Antibody Fv substitutions at a charged site on gacX

This site on gacX, a Rho GTPase-activating protein from Dictyostelium discoideum, mixes basic and acidic side chains with exposed loop backbone. A binder must make up for the water it displaces from these groups while fitting among closely spaced opposite charges. All structures and binding effects here are computed predictions, not experimental measurements.

Target sequence: STVEEVNIPLFLHNGFKYIIQHGLGIEGIFRIAGTKDKVKQLQMQLDKGENIDYDASKVDPVDLADLMKIYFRELPDCLLQSDQYDHFISLLTLDRLGQIQKLRELVSSLRPENREMLKQLIWFLGRIAVNSTTNKMSEENLGLVWGPNLLWKGGKAVSTTDMMELMAGAGKIKLIVTLLIEEQEHVF

Starting Fv: VH: QVQLVQSGAEVKKPGASVKVSCKASGYTFTSYEMHWVRQAPGQGLEWMGWIDPSDSYDHYNEKFKGKATMTSDTSASTAYMELSSLRSDDTAVYYCARGYDDTDAWFDYWGQGTTVTVSS VL: DIVMTQSPSTLSASVGDRVTITCKADENIESWLAWYQQKPGKAPKLLISDASKLQSGVPSRFSGSGSGTEFTLTISSLQPDDFATYFCQQYQNNPWTFGQGTKLEIK

Predicted structure:
């Protein structure tokens, strides 16, 4: 429903477009790992500031999907802002209508650049979920995969060394991202 | 301790199906993928696919799509693999094996194996 | 699919020998490689991950090395308990694939 905007990183803008063109039918996109070496090569290009022509390079949409997750995971602070972690988790105590209303409030309070990136990402994930009968990636499956890439405690990128805390919150974060995808027309 | 205990050996005729079970203990069943690996007589190992018990998401090596169906029962901490339309070249030992995720896709615990023999 | 080729197919050696088993990939797999030991009638046992990371409880006489397309498993002083078949496995790219195995026979 949301038109893509130019004020997010170009690699994401072009990447969303590429996956919509070539990847909506790929089983397990975002859940099945890409080729580690090829993902590393794409990441090196991105880190050098190179413009990646996905069509000319015939990039595998699965590799690009992994690159996108890595990008969000490696942000200095998570997209949903780690200082809002408890606020996001607490919305799960509300009924569905209250959850939607609280989520709209929390999204509105994000820094403008984070809110815009989130809006475009969630719109894109919605396009994948509409094709879930083919690609097997429902809103809940996307929520599971994307949750750890979008929200964590502590204000810094989290390594796997805090696995117990990650596992304790993972189910709740899954539900929040699932809700963002399902109710995006009411949240954004 | 982590333990994977598989169902017993099966002898089947061509065209039949078989369902192999793998009961897990000693860890949180829904926190790990369960993989299936086959070994034909005198042959190497072939990865077949996995099931994620947490949401029943299954994924298959393309070679085994339509042949294998992987499921799980979280209340019994048990994974299953069903093989359909059996042929003589499906004769093999079938292992369940625990994996963490696609990044660290090595298998740290294995079941004892289930021998499936397909003969007329 | 990434093809993993092991050599030799069969290796005969004496107790105390240093033995080397080679695993070659037909594509660059960096260090995303594991080694397994399988004794007759038993399930495989993980020995090494990440090409060279020795698993807990595995004797220090086992070591792995290599990167890219060529990898080795070395047993520095062969023991009677080491009679087995050894497999390499790549996890660079799905589907995960194994080498055909190397059978180590003790003279």
């Amino acid at each position: 429903s949301t038109v893509e905007e130019v004020n997010i990183p170009l690699f994401l803008h072009n990447g969303f477009k590429y996956i919509i063109q070539h990847g909506l039918g790929i089983e397990g996109i975002f859940r099945i790992a890409g080729t580690k070496d090829k993902v590393k090569q794409l990441q090196m290009q991105l880190d050098k500031g190179e413009n990646i022509d996905y069509d000319a390079s015939k990039v595998d949409p699965v590799d690009l999907a992994d690159l996108m997750k890595i990008y969000f995971r490696e942000l200095p602070d998570c997209l949903l802002q780690s200082d809002q972690y408890d606020h996001f988790i607490s919305l799960l105590t509300l009924d569905r209508l209250g959850q939607i209303q609280k989520l709209r409030e929390l999204v509105s309070s994000l820094r403008p650049e984070n809110r815009e990136m989130l809006k475009q990402l969630i719109w894109f994930l919605g396009r994948i979920a509409v094709n879930s009968t083919t690609n097997k990636m429902s809103e809940e499956n996307l929520g599971l995969v994307w949750g750890p890439n979008l929200l964590w405690k502590g204000g810094k990128a989290v390594s796997t060394t805090d696995m117990m805390e990650l596992m304790a919150g993972a189910g709740k974060i899954k539900l929040i991202v699932t809700l963002l995808i399902e109710e995006q027309e009411h949240v954004f | 301790q982590v333990q994977l205990v598989q169902s017993g050996a099966e002898v089947k005729k061509p065209g039949a199906s078989v369902k192999v079970s793998c009961k897990a203990s000693g860890y949180t069943f829904t926190s790990y993928e369960m993989h299936w690996v086959r070994q034909a007589p005198g042959q190497g190992l072939e990865w077949m696919g996995w099931i994620d018990p947490s949401d029943s998401y299954d994924h298959y090596n393309e070679k085994f799509k339509g042949k294998a169906t992987m499921t799980s029962d979280t209340s019994a901490s048990t994974a299953y693999m069903e093989l359909s339309s059996l042929r003589s070249d499906d004769t093999a030992v079938y292992y369940c094996a625990r994996g963490y995720d696609d990044t660290d896709a090595w298998f740290d615990y294995w079941g004892q194996g289930t021998t499936v023999t397909v003969s007329s | 699919d990434i093809v993993m080729t092991q050599s030799p197919s069969t290796l005969s050696a004496s107790v105390g020998d240093r033995v080397t088993i080679t695993c070659k990939a037909d594509e660059n797999i960096e260090s995303w490689l594991a080694w397994y030991q399988q004794k007759p009638g038993k399930a495989p046992k993980l020995l090494i991950s990440d090409a060279s990371k020795l698993q807990s409880g595995v004797p220090s006489r086992f070591s792995g090395s290599g990167s890219g397309t060529e990898f080795t498993l070395t047993i520095s002083s062969l023991q009677p308990d080491d009679f087995a078949t050894y497999f390499c496995q790549q996890y660079q790219n799905n589907p995960w694939t194994f080498g055909q195995g190397t059978k180590l026979e003790i003279k």

Numbering is sequential along each chain. Binder residues are marked VH or VL, and unmarked residues belong to gacX. Each design is made from the running best, initially the starting Fv, and compared with it.

1. VH Tyr57→Gln + VL Trp32→Tyr has a strongly negative predicted effect. VH Tyr57 in CDR-H2 lies against Arg31, Lys136, Met137 and Asn141 and hydrogen-bonds to the Gly28 backbone, while VL Trp32 in CDR-L1 rests on Lys36. The variant cannot be placed reliably. Losing the well-connected VH ring is the likelier cause, since the VL position stays aromatic.

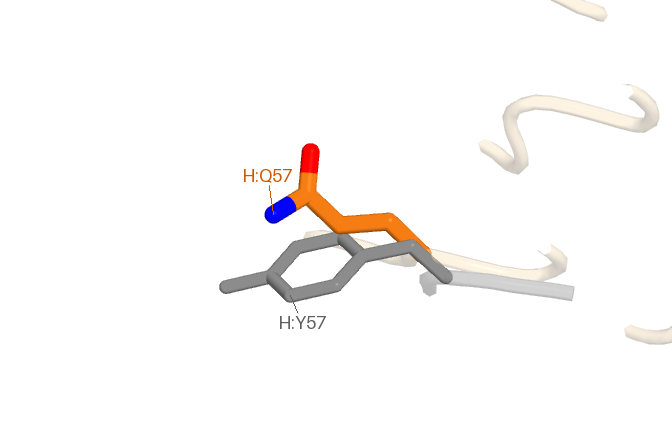
VH Tyr57→Gln, with the old binder overlaid on the new pose, the old side chain gray and the new orange; target residues, blue elsewhere, are too distant to appear. These views use one predicted model apiece and draw its polar contacts as dashes; the text goes by what most predictions agree on, which may be fewer bonds.

2. VH Asp52→Asn + VL Trp32→Phe is predicted to be tolerated, with no gain to carry forward. In CDR-H2, the neutral amide gives up a salt bridge to Arg31, while the phenyl ring maintains packing on Lys36. New contacts from VH Ser31 to Met164 and Met167 may offset the loss.

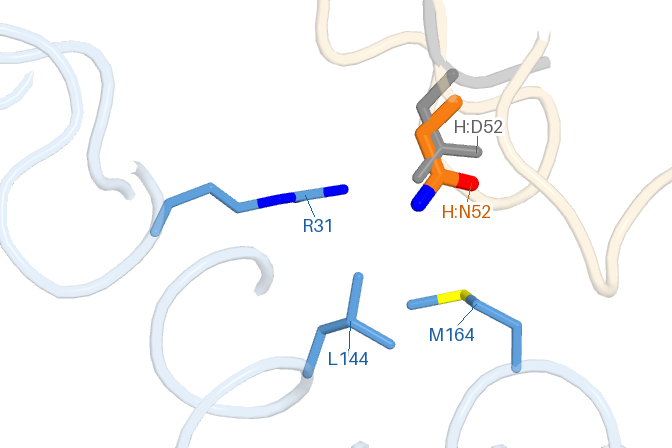
VH Asp52→Asn with target Arg31, Leu144 and Met164.

3. With VH Asp58→Gln + VL Gln92→His, the modelled interface deteriorates sharply. VH Asp58 in CDR-H2 holds Lys136 through a salt bridge and a backbone hydrogen bond, and VL Gln92 in CDR-L3 bonds to the backbone of Lys36 and Asp37. No dependable pose emerges, so the lost charge, the added ring or both could be responsible.

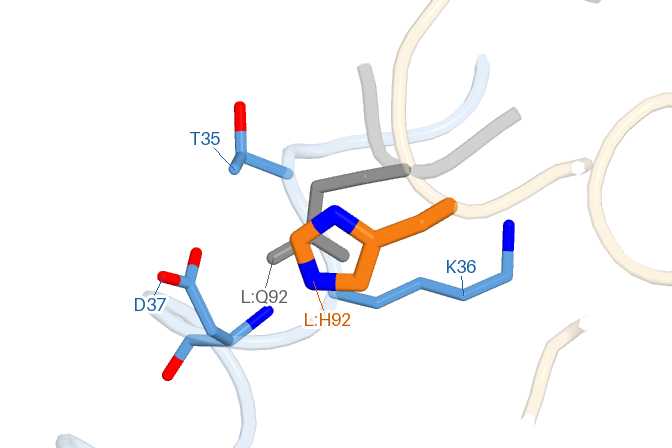
VL Gln92→His with target Thr35, Lys36 and Asp37.

4. VL Glu30→Asp + VL Trp32→Tyr is predicted to be advantageous and becomes the running best. The shorter CDR-L1 acid keeps the salt bridge to Lys40 and stops pressing on Asp37, although the like charges remain close. Tyrosine preserves the packing on Lys36, and VL Asn28 gains a hydrogen bond to Asp37. The smaller pair may let the loop settle better, but neither substitution can be credited alone.

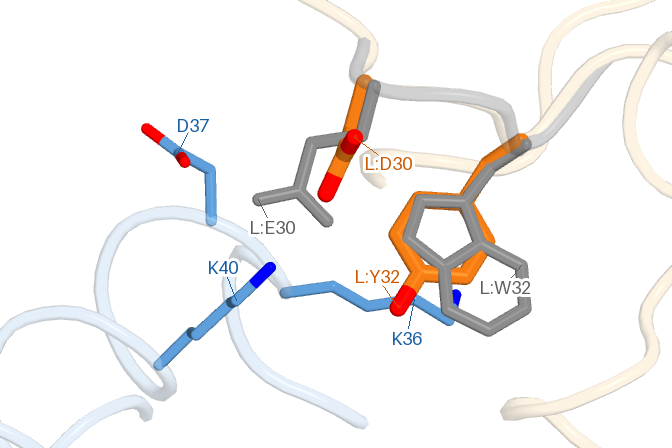
VL Glu30→Asp + VL Trp32→Tyr with target Lys36, Asp37 and Lys40.

5. For VL Asn93→Trp, the predicted effect is strongly negative. This CDR-L3 asparagine sits against Thr35 and hydrogen-bonds to it. With tryptophan the binder has no convincing placement, which suggests too little room for an indole beside the target loop.

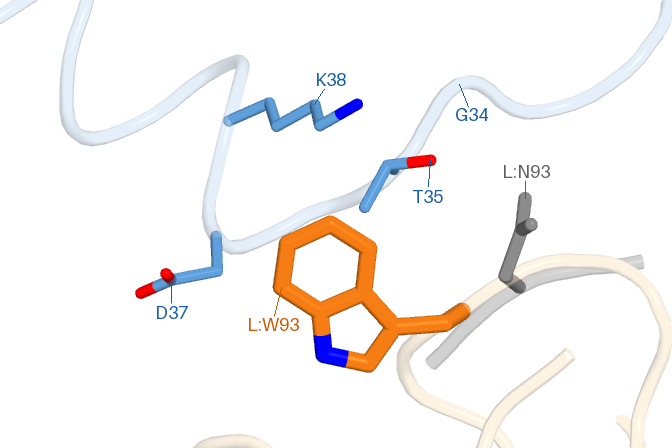
VL Asn93→Trp with target Gly34, Thr35, Asp37 and Lys38.

6. VH Asp52→Arg + VL Asp30→Glu is predicted to be severely damaging. The two aspartates pair with Arg31 and Lys40, respectively, and the variant's pose is uncertain. Because glutamate already pairs with Lys40 in the starting Fv, suspicion falls on the long, positive arginine introduced next to Arg31.

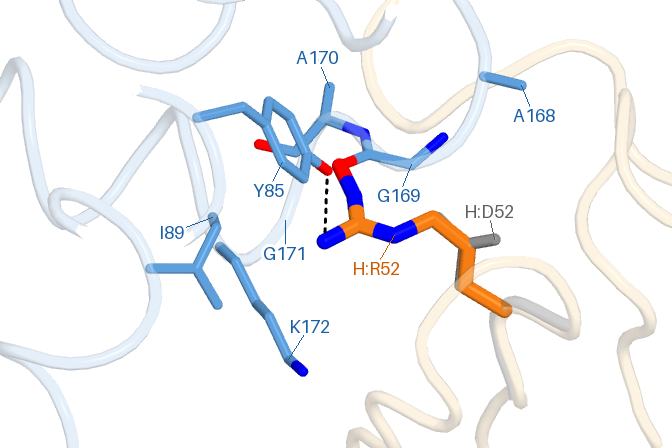
VH Asp52→Arg, with the old binder overlaid on the new pose, near target Tyr85, Ile89 and Ala168 to Lys172.

7. With VL Gln92→Asp, the modelled interface improves greatly, giving a new running best. Aspartate retains the hydrogen bonds to the Lys36 and Asp37 backbone but sheds the packing on Thr35 and Lys36, and VL Asp30 now touches Asp37. A short carboxylate may suit these backbone groups better. It also brings another negative charge near Asp37, so the contacts do not fully explain the gain.

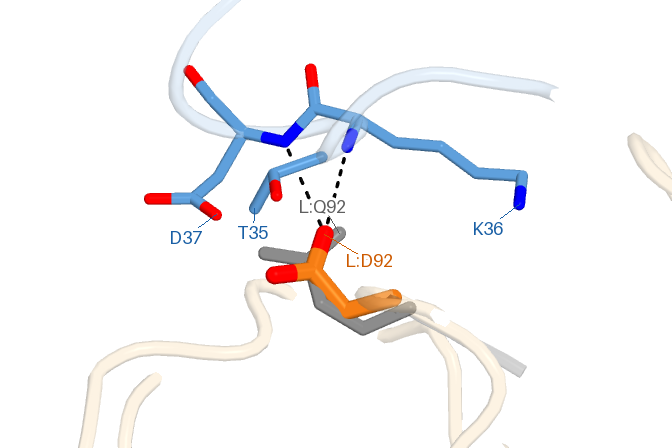
VL Gln92→Asp with target Thr35, Lys36 and Asp37.

8. VL Tyr32→Gln has a large negative predicted effect. Glutamine still touches Lys36, but VH Asp102 in CDR-H3 loses its hydrogen bond to the Ala33 backbone. The flat face of tryptophan, phenylalanine or tyrosine probably supports the lysine better than a flexible amide does.

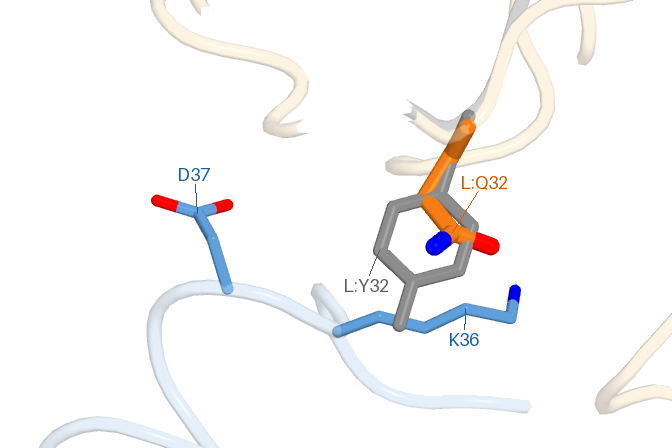
VL Tyr32→Gln with target Lys36 and Asp37.

9. The predicted effect of VL Asn93→Ser is positive, and serine joins the running best. Both residues touch Thr35 and hydrogen-bond to it, so the contacts offer no clear explanation. A compact hydroxyl may make the bond with less crowding, consistent with the result for tryptophan.

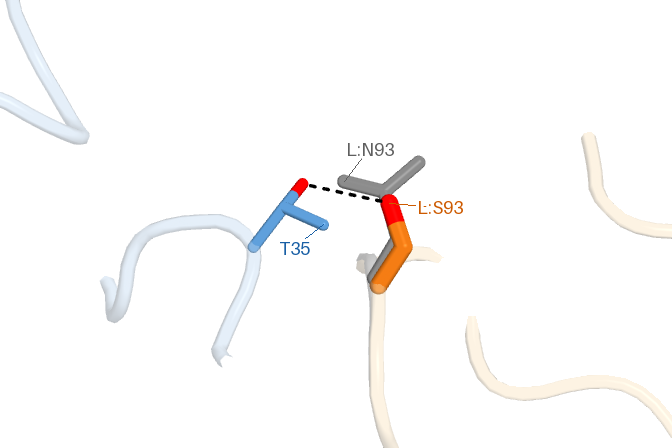
VL Asn93→Ser with target Thr35.

10. VH Asp55→Lys is predicted to be highly damaging. This CDR-H2 position trades its salt bridge with Arg31 for one with Glu140 and comes near the like-charged Lys174. Although VH Glu33 picks up Arg31, VH Tyr57 loses contact with Met137 and Asn141. The charge reversal appears to displace the loop at a cost that the new ion pairs do not repay.

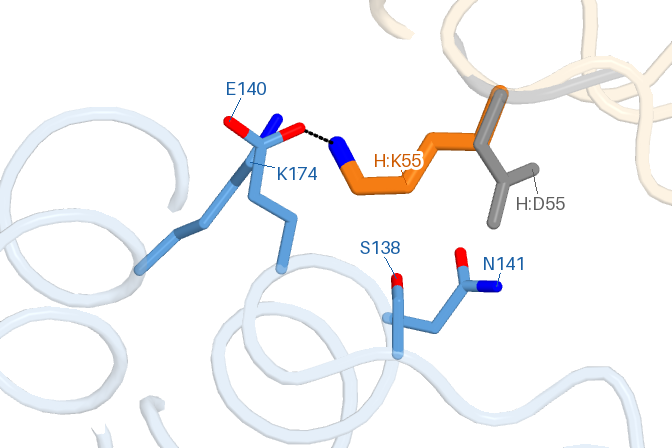
VH Asp55→Lys, with the old binder overlaid on the new pose, near target Ser138, Glu140, Asn141 and Lys174.

11. With VH Asp58→Gln + VH Thr103→Leu, the modelled interface deteriorates. Glutamine loses both the salt bridge and the backbone hydrogen bond to Lys136. In CDR-H3, leucine only grazes Lys36, as threonine does. The lost hold on Lys136 is the more plausible cause, in keeping with design 3, though neither design isolates it.

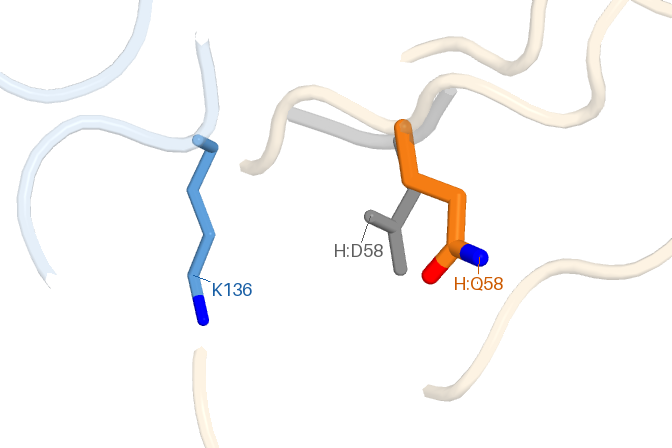
VH Asp58→Gln with target Lys136.

12. VH His59→Tyr + VH Thr103→Tyr has a slightly positive predicted effect, and both are carried forward. VH Tyr59 in CDR-H2 keeps the contact with Ile32 and extends to Glu27. VH Tyr103 reaches further than threonine, lying against Ala33, Lys36 and Asp66 and hydrogen-bonding to Asp66 and Lys69. The benefit is small for so much added contact, perhaps because burying charged groups carries a desolvation cost.

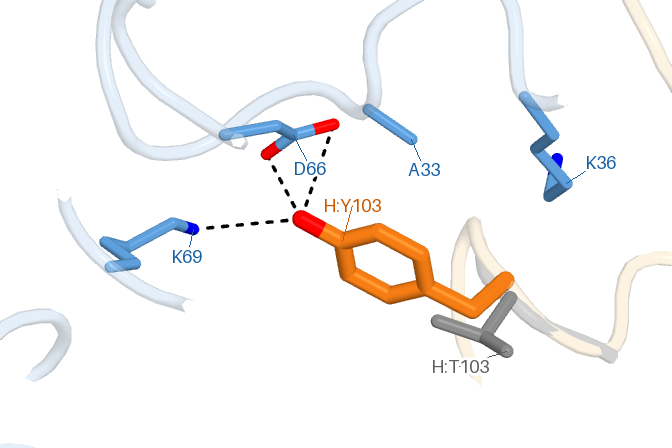
VH Thr103→Tyr with target Ala33, Lys36, Asp66 and Lys69.

13. VH Tyr103→Asn leaves the predicted outcome essentially unchanged, and the running best keeps tyrosine. Asparagine merely brushes Ala33 and Lys36 and makes no bonds to Asp66 or Lys69. The ring's contacts therefore seem to contribute little overall.

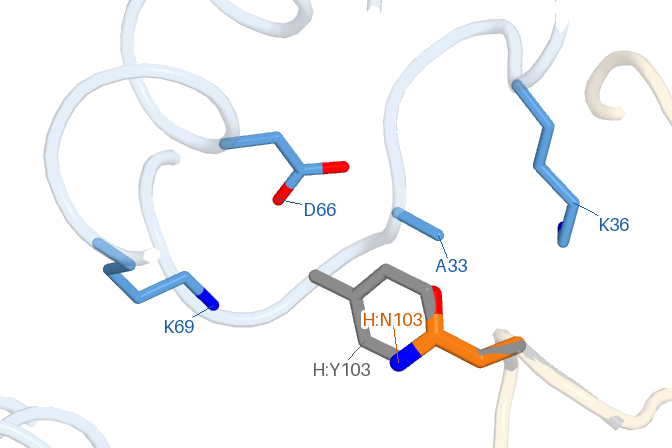
VH Tyr103→Asn with target Ala33, Lys36, Asp66 and Lys69.

14. VH Ser31→Arg + VH Tyr103→Asn is predicted to be tolerated but does not displace the running best. The CDR-H1 serine has no stable target contact, and arginine only skims Met163 and Met167. Asparagine again gives up the bonds to Asp66 and Lys69. Both positions appear peripheral to predicted binding.

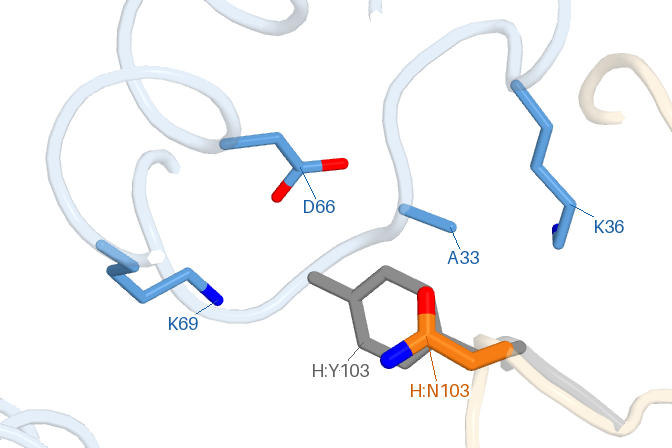
VH Tyr103→Asn in the paired design, with target Ala33, Lys36, Asp66 and Lys69.

15. With VL Asn28→Arg + VL Asp92→Tyr, the modelled interface deteriorates severely. Arginine in CDR-L1 loses the hydrogen bond to Asp37, while tyrosine abandons the Lys36 and Asp37 backbone for contacts with Thr35 and Lys38. VH Asp102 also lets go of Ala33 and Lys36, although VH Asp104 gains a salt bridge to Lys36. Together, the larger residues seem to shift the binder out of register with the target backbone.

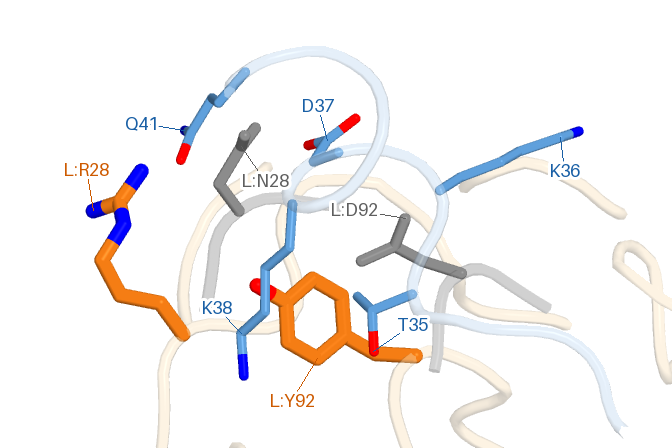
VL Asn28→Arg + VL Asp92→Tyr with target Thr35 to Lys38 and Gln41.

The best overall is design 12, whose interface is confidently modelled and predicted to be far better than that of the starting Fv. It carries VH His59→Tyr + VH Thr103→Tyr + VL Glu30→Asp + VL Trp32→Tyr + VL Gln92→Asp + VL Asn93→Ser.

Final Fv: VH: QVQLVQSGAEVKKPGASVKVSCKASGYTFTSYEMHWVRQAPGQGLEWMGWIDPSDSYDYYNEKFKGKATMTSDTSASTAYMELSSLRSDDTAVYYCARGYDDYDAWFDYWGQGTTVTVSS VL: DIVMTQSPSTLSASVGDRVTITCKADENIDSYLAWYQQKPGKAPKLLISDASKLQSGVPSRFSGSGSGTEFTLTISSLQPDDFATYFCQQYDSNPWTFGQGTKLEIK

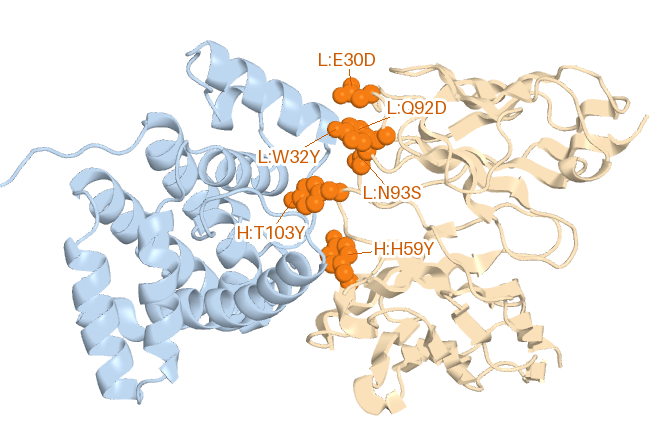
The final complex, with gacX pale blue, the Fv pale orange and side chains that differ from the start as orange spheres.

The predictions favor a close fit along target Ala33 to Asp37. This means aspartate at VL 92 to bond to the backbone, a small hydrogen-bonding residue at VL 93 beside Thr35, and an aromatic ring at VL 32 against Lys36, with the backbone contacts of VH Asp102 preserved.

Around that segment, they favor acids facing the target's basic residues: VL Asp30 at Lys40, VH Asp55 at Arg31 and probably VH Asp58 at Lys136, with the ring of VH Tyr57 retained. VH 52 accepts aspartate or, in the one pairing tried, asparagine. Tyrosines at VH 59 and VH 103 together add only a little, and VH 31 and VH 103 appear permissive. The predictions disfavor positive charge at VH 52 or VH 55, a flexible amide at VL 32, and bulky rings at VL 92 or VL 93, although the evidence against changes at VH 52, VH 57, VH 58 and VL 92 comes only from paired substitutions.